Side-chain changes in a minibinder against a DUF211 domain-containing protein

The target, a DUF211 domain-containing protein from a Candidatus Woesearchaeota archaeon: MPKKEKCQKVRLLVLDVLKPHKPNIVEFSQALCKSNGVKNADVMVYHVDEKTESVKVVCEGEDLHFNLIISTIEDYGAVVHSVDRVMIGEKPEALKLHEYEKKEFYR

The starting binder, 82 residues long: GFVYDSEEEIEREARRLLRLVERVRRNFDEYSLRYIATMLTNATSRFREKRRASRSGRLEGIFERADRYLREIDRRARREAQ

Co-folded model of the target and the binder:
């Protein structure tokens, strides 16, 4: 597999997602972490109503497949409301913000 | 861009998205109006992108069905928002 230019590799995606109550957040998160270049998935529910959960999805990896991640989300009946953050390059640490900003993101 | 490498990839992605639309159509009452509105905006944009990327007429049936279902869902959502 040929190597991509460093500025073509997606390393981090932060997505605002609306999902139905099923599948539960554990099953949903495990599905996200299975493929498409995702090495780590961090999913936080921040609002719940009668039919829907609003979740912040963080996917981290070395070469995230954006369109396929979106499709996986849709396979589970969820929909992306917004793409809130994207990090591109070789190493996320090379683009690190201050520790306070990093902590605020992952409270 | 690098979004789609082949007509087969466009078809596969379009069918996955169509399955979501069909699921929402069949089970409309299981979704909040906020979810429905978000799905309508997202799916419309993504089908438009896929349709534009498609180089053959072979996939037009998928796109026409998506349009029909999305309009149907939109009409129902507007009625229920009254």
């Amino acid at each position: 597999m040929p190597k991509k230019e460093k500025c073509q590799k997606v390393r981090l995606l932060v997505l605002d997602v609306l999902k139905p109550h099923k599948p539960n957040i554990v099953e949903f998160s495990q599905a996200l972490c299975k493929s498409n270049g995702v090495k780590n998935a961090d999913v936080m529910v921040y609002h719940v109503d009668e039919k829907t959960e609003s979740v912040k999805v963080v996917c981290e990896g070395e070469d995230l497949h954006f369109n396929l991640i979106i499709s996986t989300i849709e396979d589970y009946g969820a929909v992306v409301h917004s793409v809130d953050r994207v990090m591109i390059g070789e190493k996320p640490e090379a683009l690190k913000l201050h520790e306070y900003e990093k902590k605020e993101f992952y409270r | 861009g690098f979004v789609y490498d082949s007509e087969e990839e466009i078809e596969r992605e379009a069918r996955r998205l169509l399955r979501l639309v069909e699921r929402v159509r069949r089970n409309f009452d299981e979704y909040s109006l906020r979810y429905i509105a978000t799905m309508l905006t997202n799916a419309t944009s993504r089908f438009r992108e896929k349709r534009r990327a498609s180089r053959s007429g072979r996939l037009e049936g998928i796109f026409e069905r998506a349009d029909r279902y999305l309009r149907e869902i939109d009409r129902r959502a507007r009625r229920e928002a009254q």

The site spans a target helix bearing I70, S71, E74 and D75, a loop at G77 and A78, and strands bearing L18, V79, V80 and H81, with K51, T52 and S54 nearby. The binder's first helix mainly faces the target helix, while its second lies across the strands. All structures and changes in binding here come from computation, not experiment. Each trial is compared with the parent sequence, the best design up to that point.

Trial 1 makes V3->L, E13->L, R16->S and L20->K. V3 has no steady target contact. In the first helix, E13 hydrogen bonds to target S71, R16 lies against S71 and forms a salt bridge with D75, and L20 rests on target E74 and G77. Predicted binding is much weaker, and the variant cannot be placed with confidence. Stripping three contacts from one helix may be the cause, but their separate costs are unknown.

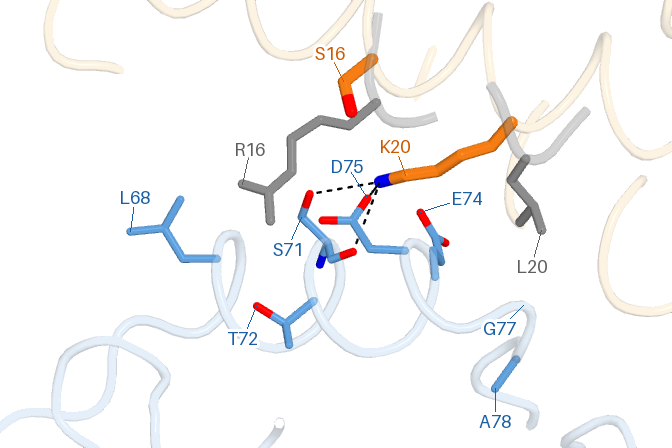
L20->K and R16->S near target S71, E74, D75 and G77, with old side chains gray, new ones orange and target residues blue. These views use one predicted model apiece and draw its polar contacts as dashes; some don't hold up in repeat predictions, and the text doesn't count them.

Trial 2 combines F2->Y, V3->A, E13->Q and E30->L. F2 and V3 make no lasting contact, E13 bonds to target S71, and E30 grazes target K51. The variant scores below the parent sequence. Only position 13 changes its contacts, losing the hydrogen bond, perhaps because a neutral amide accepts it less well than a carboxylate.

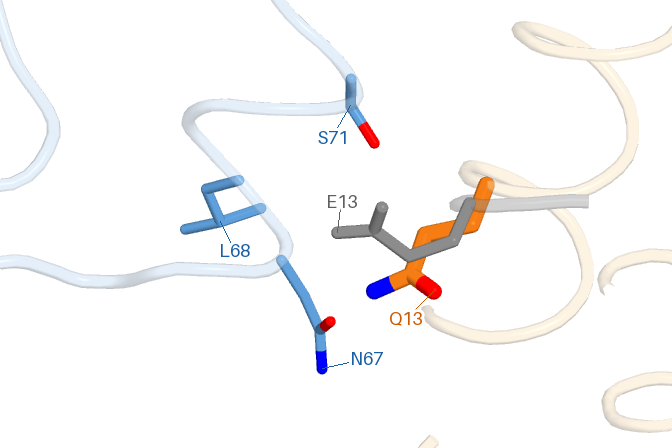
E13->Q beside target N67, L68 and S71.

Trial 3 tries F2->H, E13->R, L20->Y and R46->L. Besides the free F2, this replaces the partners of target S71 (E13) and of E74 and G77 (L20), along with second-helix R46, which leans on target I70 and pairs with E74. The set is predicted to be very harmful, and no reliable pose emerges. The missing salt bridge or the bulk of tyrosine could each contribute.

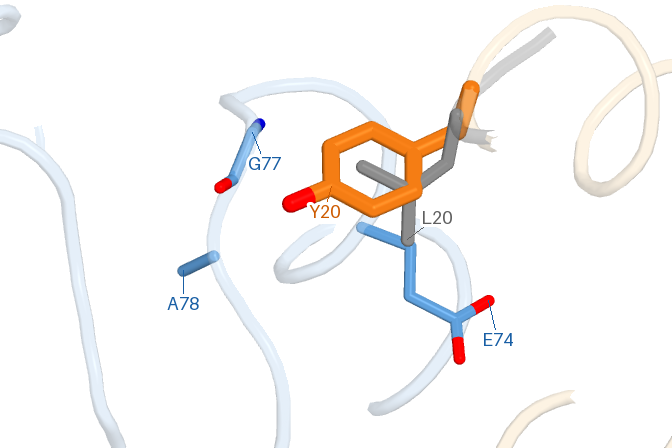
L20->Y near target E74, G77 and A78, with the variant laid onto the earlier design's pose.

Trial 4 makes R46->K alone, at the residue that contacts target I70 and E74. The change is expected to hurt. Lysine keeps the E74 salt bridge but loses I70, and binder R16 gains packing against target D75. Arginine's broader end seems to supply useful surface contact in this setting.

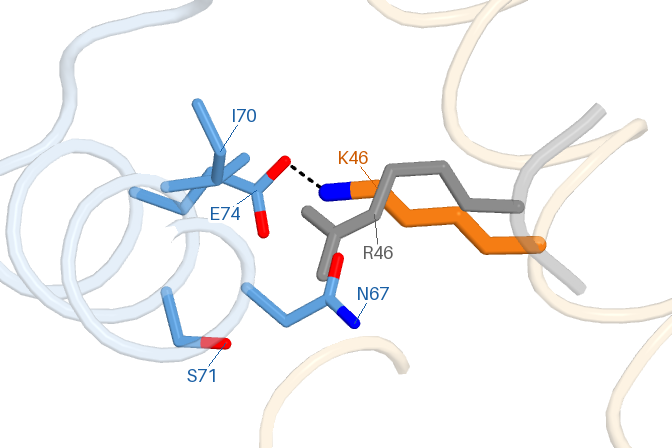
R46->K with target I70, S71 and E74.

Trial 5 is T38->V, where the second helix sits on target L18, V79 and H81. Predicted binding is stronger, and this variant becomes the parent sequence. Valine touches the same three residues. It has nearly threonine's shape with a methyl in place of the hydroxyl, which probably suits this largely nonpolar patch.

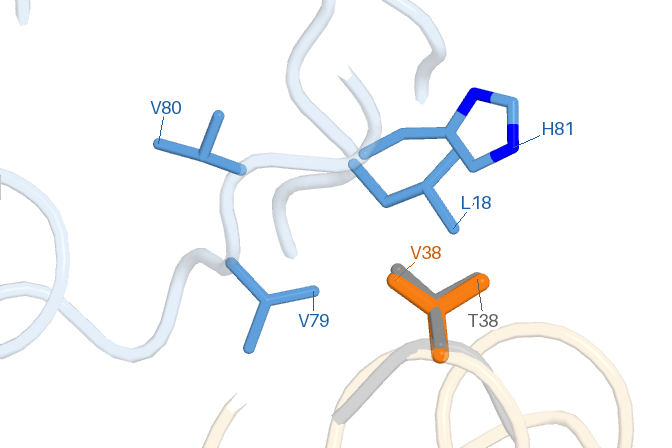
T38->V against target L18, V79 and H81.

Trial 6 makes E30->R at the end of the first helix, where glutamate only brushes target K51. The change is predicted to be harmful. Arginine brushes K51 too, so the contacts offer no explanation, though a positive charge near a lysine may be unfavorable.

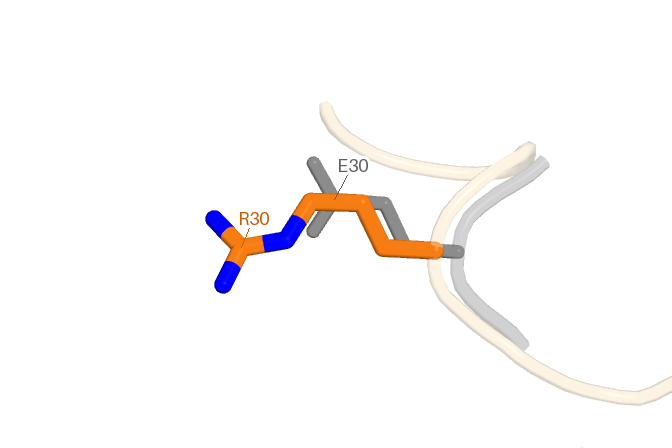
E30->R, with no target residue close enough to be drawn.

Trial 7 applies R46->K with V38 now in place, again replacing the arginine that meets target I70 and E74. It scores far below the parent sequence. As before, the salt bridge survives and the I70 contact goes. Binder L17, which in this parent rests on target E74, also loses its contact, which may explain the steeper drop.

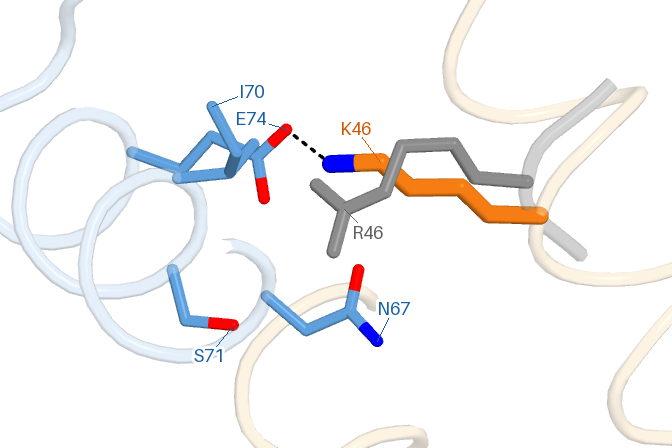
R46->K beside target I70 and E74.

Trial 8 brings together L17->I, D29->S, R34->Y and R46->K. L17 rests on target E74, D29 makes a backbone hydrogen bond to target K51, R34 lies on target L18, and R46 meets I70 and E74. Predicted binding is far weaker. S29 keeps the backbone bond and Y34 adds a hydrogen bond to target H81, but I17 leaves E74 and K46 leaves I70. R46->K alone was already costly in this parent, so the other changes are hard to judge.

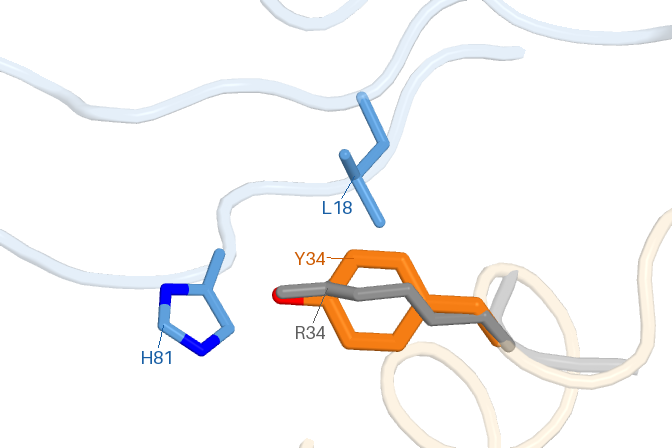
R34->Y next to target L18 and H81.

Trial 9 makes E30->R, M39->F, A43->M and T44->I. E30 skims target K51, M39 sits against target V79, and A43 and T44, further along the second helix, have no steady contact. The combination is predicted to be helpful, and all four changes pass into the parent sequence. F39 stays on V79, M43 just reaches target E74, R30 still skims K51, and I44 remains free.

Elsewhere, binder R16 gains a salt bridge to target E74 and binder R23 bonds to its backbone, while binder L17, L20 and R46 lose their packing on E74, G77 and I70, respectively. Larger nonpolar side chains may reseat the helices. No single change can take the credit, and E30->R was unfavorable alone.

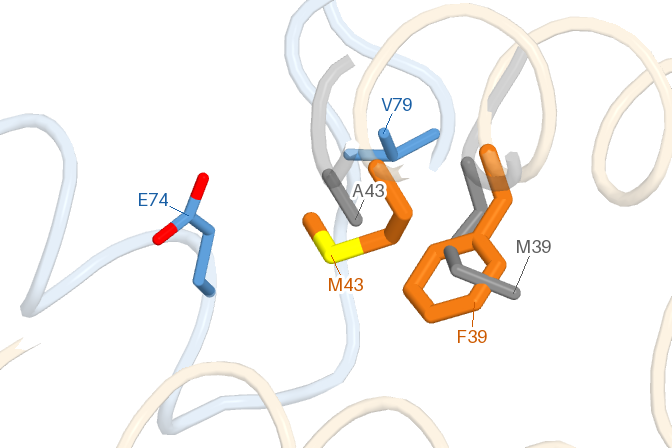
M39->F and A43->M near target V79 and E74.

Trial 10 tests L20->D, S32->T, R34->K and Y35->F. L20 rests on target E74, loop residue S32 lightly touches target D49, K51 and T52, and R34 lies on target L18. Y35 contacts target L18, T52, G77, A78 and V79 and hydrogen bonds to the G77 backbone. The set is expected to hurt badly, with no dependable placement. Phenylalanine cannot make that bond, and aspartate puts a negative charge beside E74; either could matter.

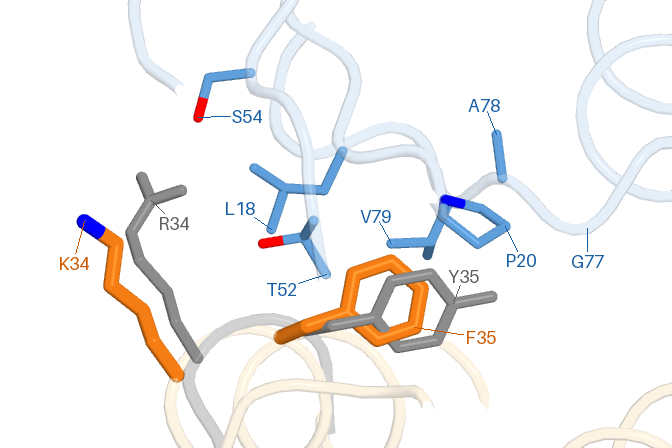
Y35->F and R34->K among target L18, T52, G77 and V79, with the variant laid onto the earlier design's pose.

Trial 11 pairs Y31->L with R46->K. Y31, in the loop, grazes target K51 and G77, and R46 now holds only its salt bridge to target E74. The pair scores above the parent sequence and is carried forward. L31 lightly touches target P20 and K51, K46 keeps the bridge, and binder R16 gains a hydrogen bond to target S71. Lysine may be acceptable now because there is no I70 contact left to lose, although neither change is tested alone in this parent.

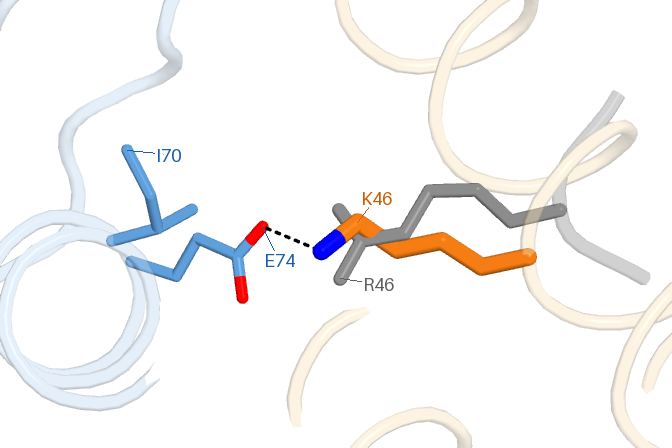
R46->K near target I70 and E74.

Trial 12 is F39->K, replacing the ring that lies against target V79. Predicted binding falls sharply, and the binder finds no convincing position. Methionine and phenylalanine both sit on this valine, so the likely problem is burying a charge on a nonpolar surface.

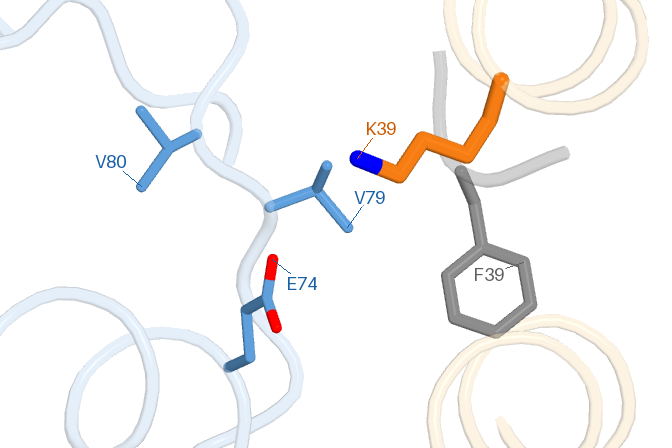
F39->K by target E74, V79 and V80.

Trial 13 makes R30->N, L31->V, V38->L and F39->Y. R30 brushes target K51 and L31 brushes P20 and K51, while V38 covers target L18, V79 and H81 and F39 adjoins V79. The result scores far below the parent sequence and lacks a trustworthy pose. A longer side chain at 38 and an added hydroxyl at 39 may crowd the strands, but neither is isolated.

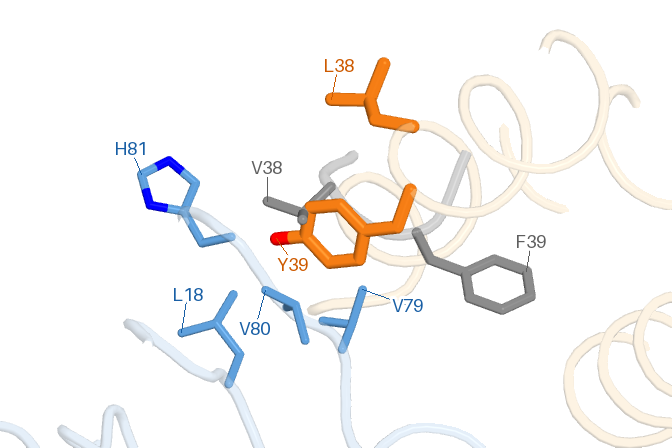
F39->Y and V38->L over target L18, V79 and H81, with the variant laid onto the earlier design's pose.

Trial 14 makes R34->K, where arginine lies along target L18 and now hydrogen bonds to target S54. The change is predicted to be harmless but no improvement, so R34 stays. Lysine keeps the L18 contact without the S54 bond, suggesting that a long, flexible, positive side chain matters more than that bond.

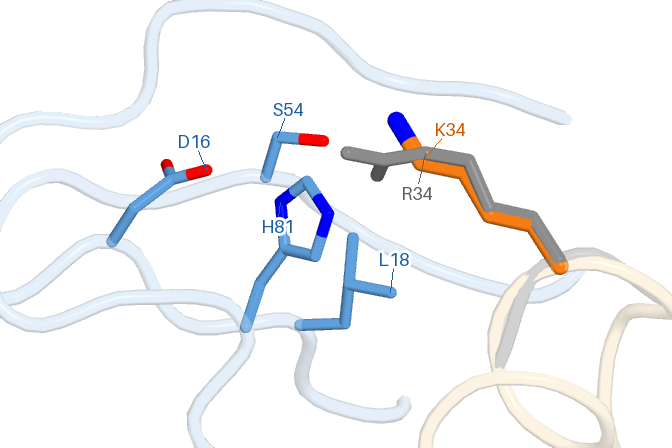
R34->K with target D16, L18, S54 and H81.

Trial 15 tries N42->I, at a second-helix residue that hydrogen bonds to the backbone of target V80. Predicted binding is weaker. Isoleucine only skims target E74, V79 and V80. It cannot bond to the strand's backbone, and its light contacts apparently do not compensate.

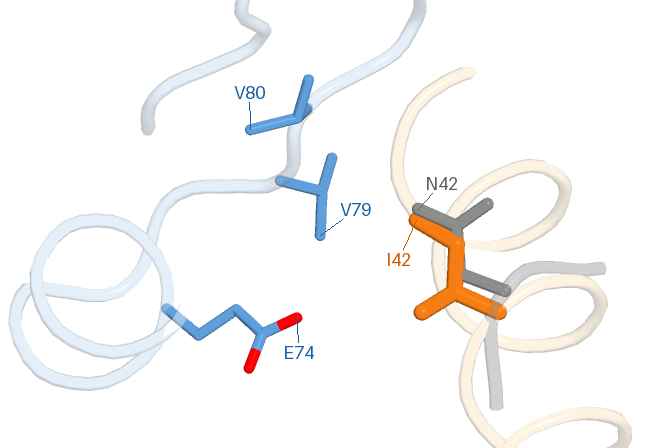
N42->I near target E74, V79 and V80.

Trial 16 makes S32->K in the loop, where serine now hydrogen bonds to target T52. The change is expected to hurt greatly, and the complex is no longer modelled with confidence. Lysine is probably too long to keep this close contact, and it brings a positive charge near target K51.

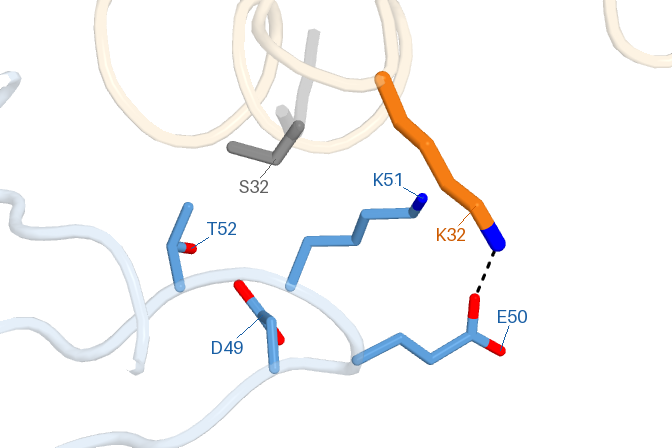
S32->K beside target D49, K51 and T52.

Trial 17 combines N42->H and K46->V, replacing the partners of the target V80 backbone and of target E74. Together they are predicted to be very harmful. H42 bonds to E74 instead of V80, and V46 makes no steady contact. The new hydrogen bond seems a poor trade for the backbone bond and the salt bridge.

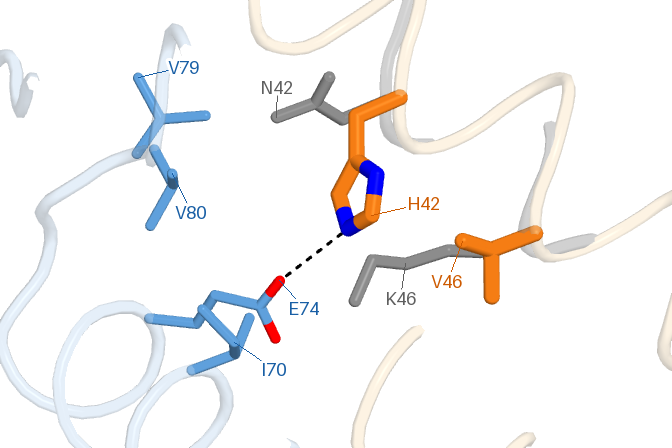
N42->H and K46->V around target I70, E74, V79 and V80.

Trial 18 makes R34->Y alone, at the residue touching target L18 and S54. It scores well below the parent sequence, by a large margin. Tyrosine still rests on L18, but the S54 bond is gone and the binder shifts. Since lysine loses that bond harmlessly, the rigid ring or the missing charge, with target D16 nearby, is the likelier cause.

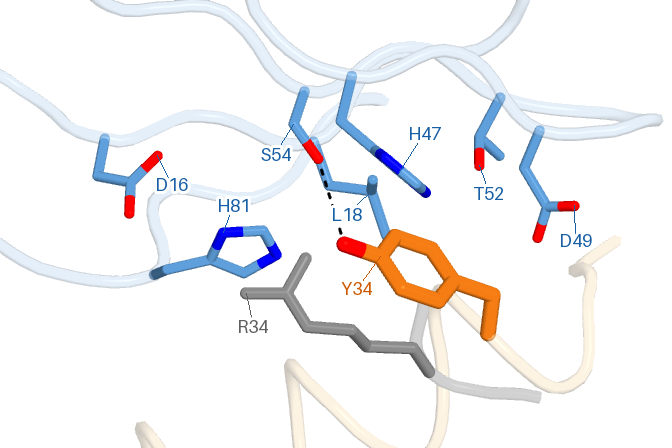
R34->Y among target D16, L18, D49, S54 and H81.

Trial 19 makes S32->L and N42->M, at the residues that hydrogen bond to target T52 and the target V80 backbone. Predicted binding is much weaker, and the pose is uncertain. Neither new side chain is suited to these bonds, which fits the earlier losses at both positions.

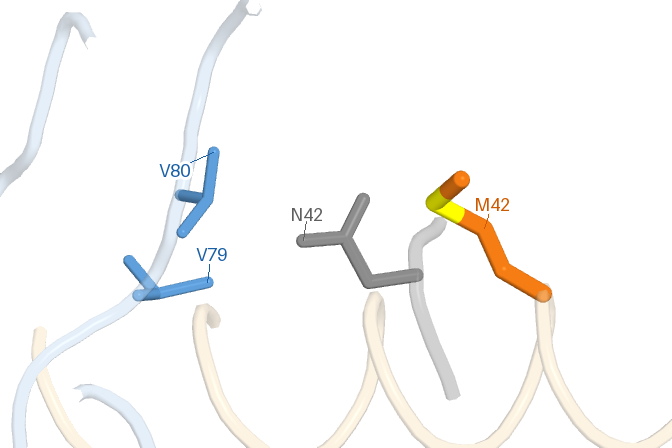
N42->M by target V79 and V80, with the variant laid onto the earlier design's pose.

The best design is the one from trial 11, carrying E30->R, Y31->L, T38->V, M39->F, A43->M, T44->I and R46->K. Its interface is confidently modelled, and its predicted binding is far stronger than that of the start.

Its sequence: GFVYDSEEEIEREARRLLRLVERVRRNFDRLSLRYIAVFLTNMISKFREKRRASRSGRLEGIFERADRYLREIDRRARREAQ

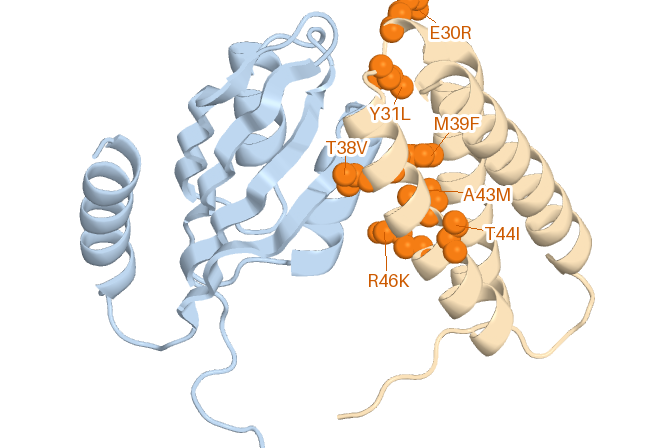
The whole final complex, with the target pale blue, the binder pale orange and side chains that differ from the start as orange spheres.

The predictions favor a nonpolar center over target L18 and V79. Binder position 38 does best with compact valine, the only gain traced to a single change, and 39 suits a hydrophobic residue such as phenylalanine. Y35 spans this patch and bonds to the target G77 backbone, though it is never changed alone. Around the center, the predictions favor small, polar S32 for target T52, N42 for the target V80 backbone, and arginine or lysine at 34 along target L18.

On the target helix, acidic E74 and D75 are met by binder R16, R23 and a positive residue at 46, with L20 resting on E74. Arginine is preferred at 46 while it reaches target I70, and lysine appears only in an improved design where that contact was already gone. The predictions argue against a charge at 39, a long side chain at 32, an aromatic ring at 34 and a nonpolar residue at 42, and against removing several contacts with the target helix at once.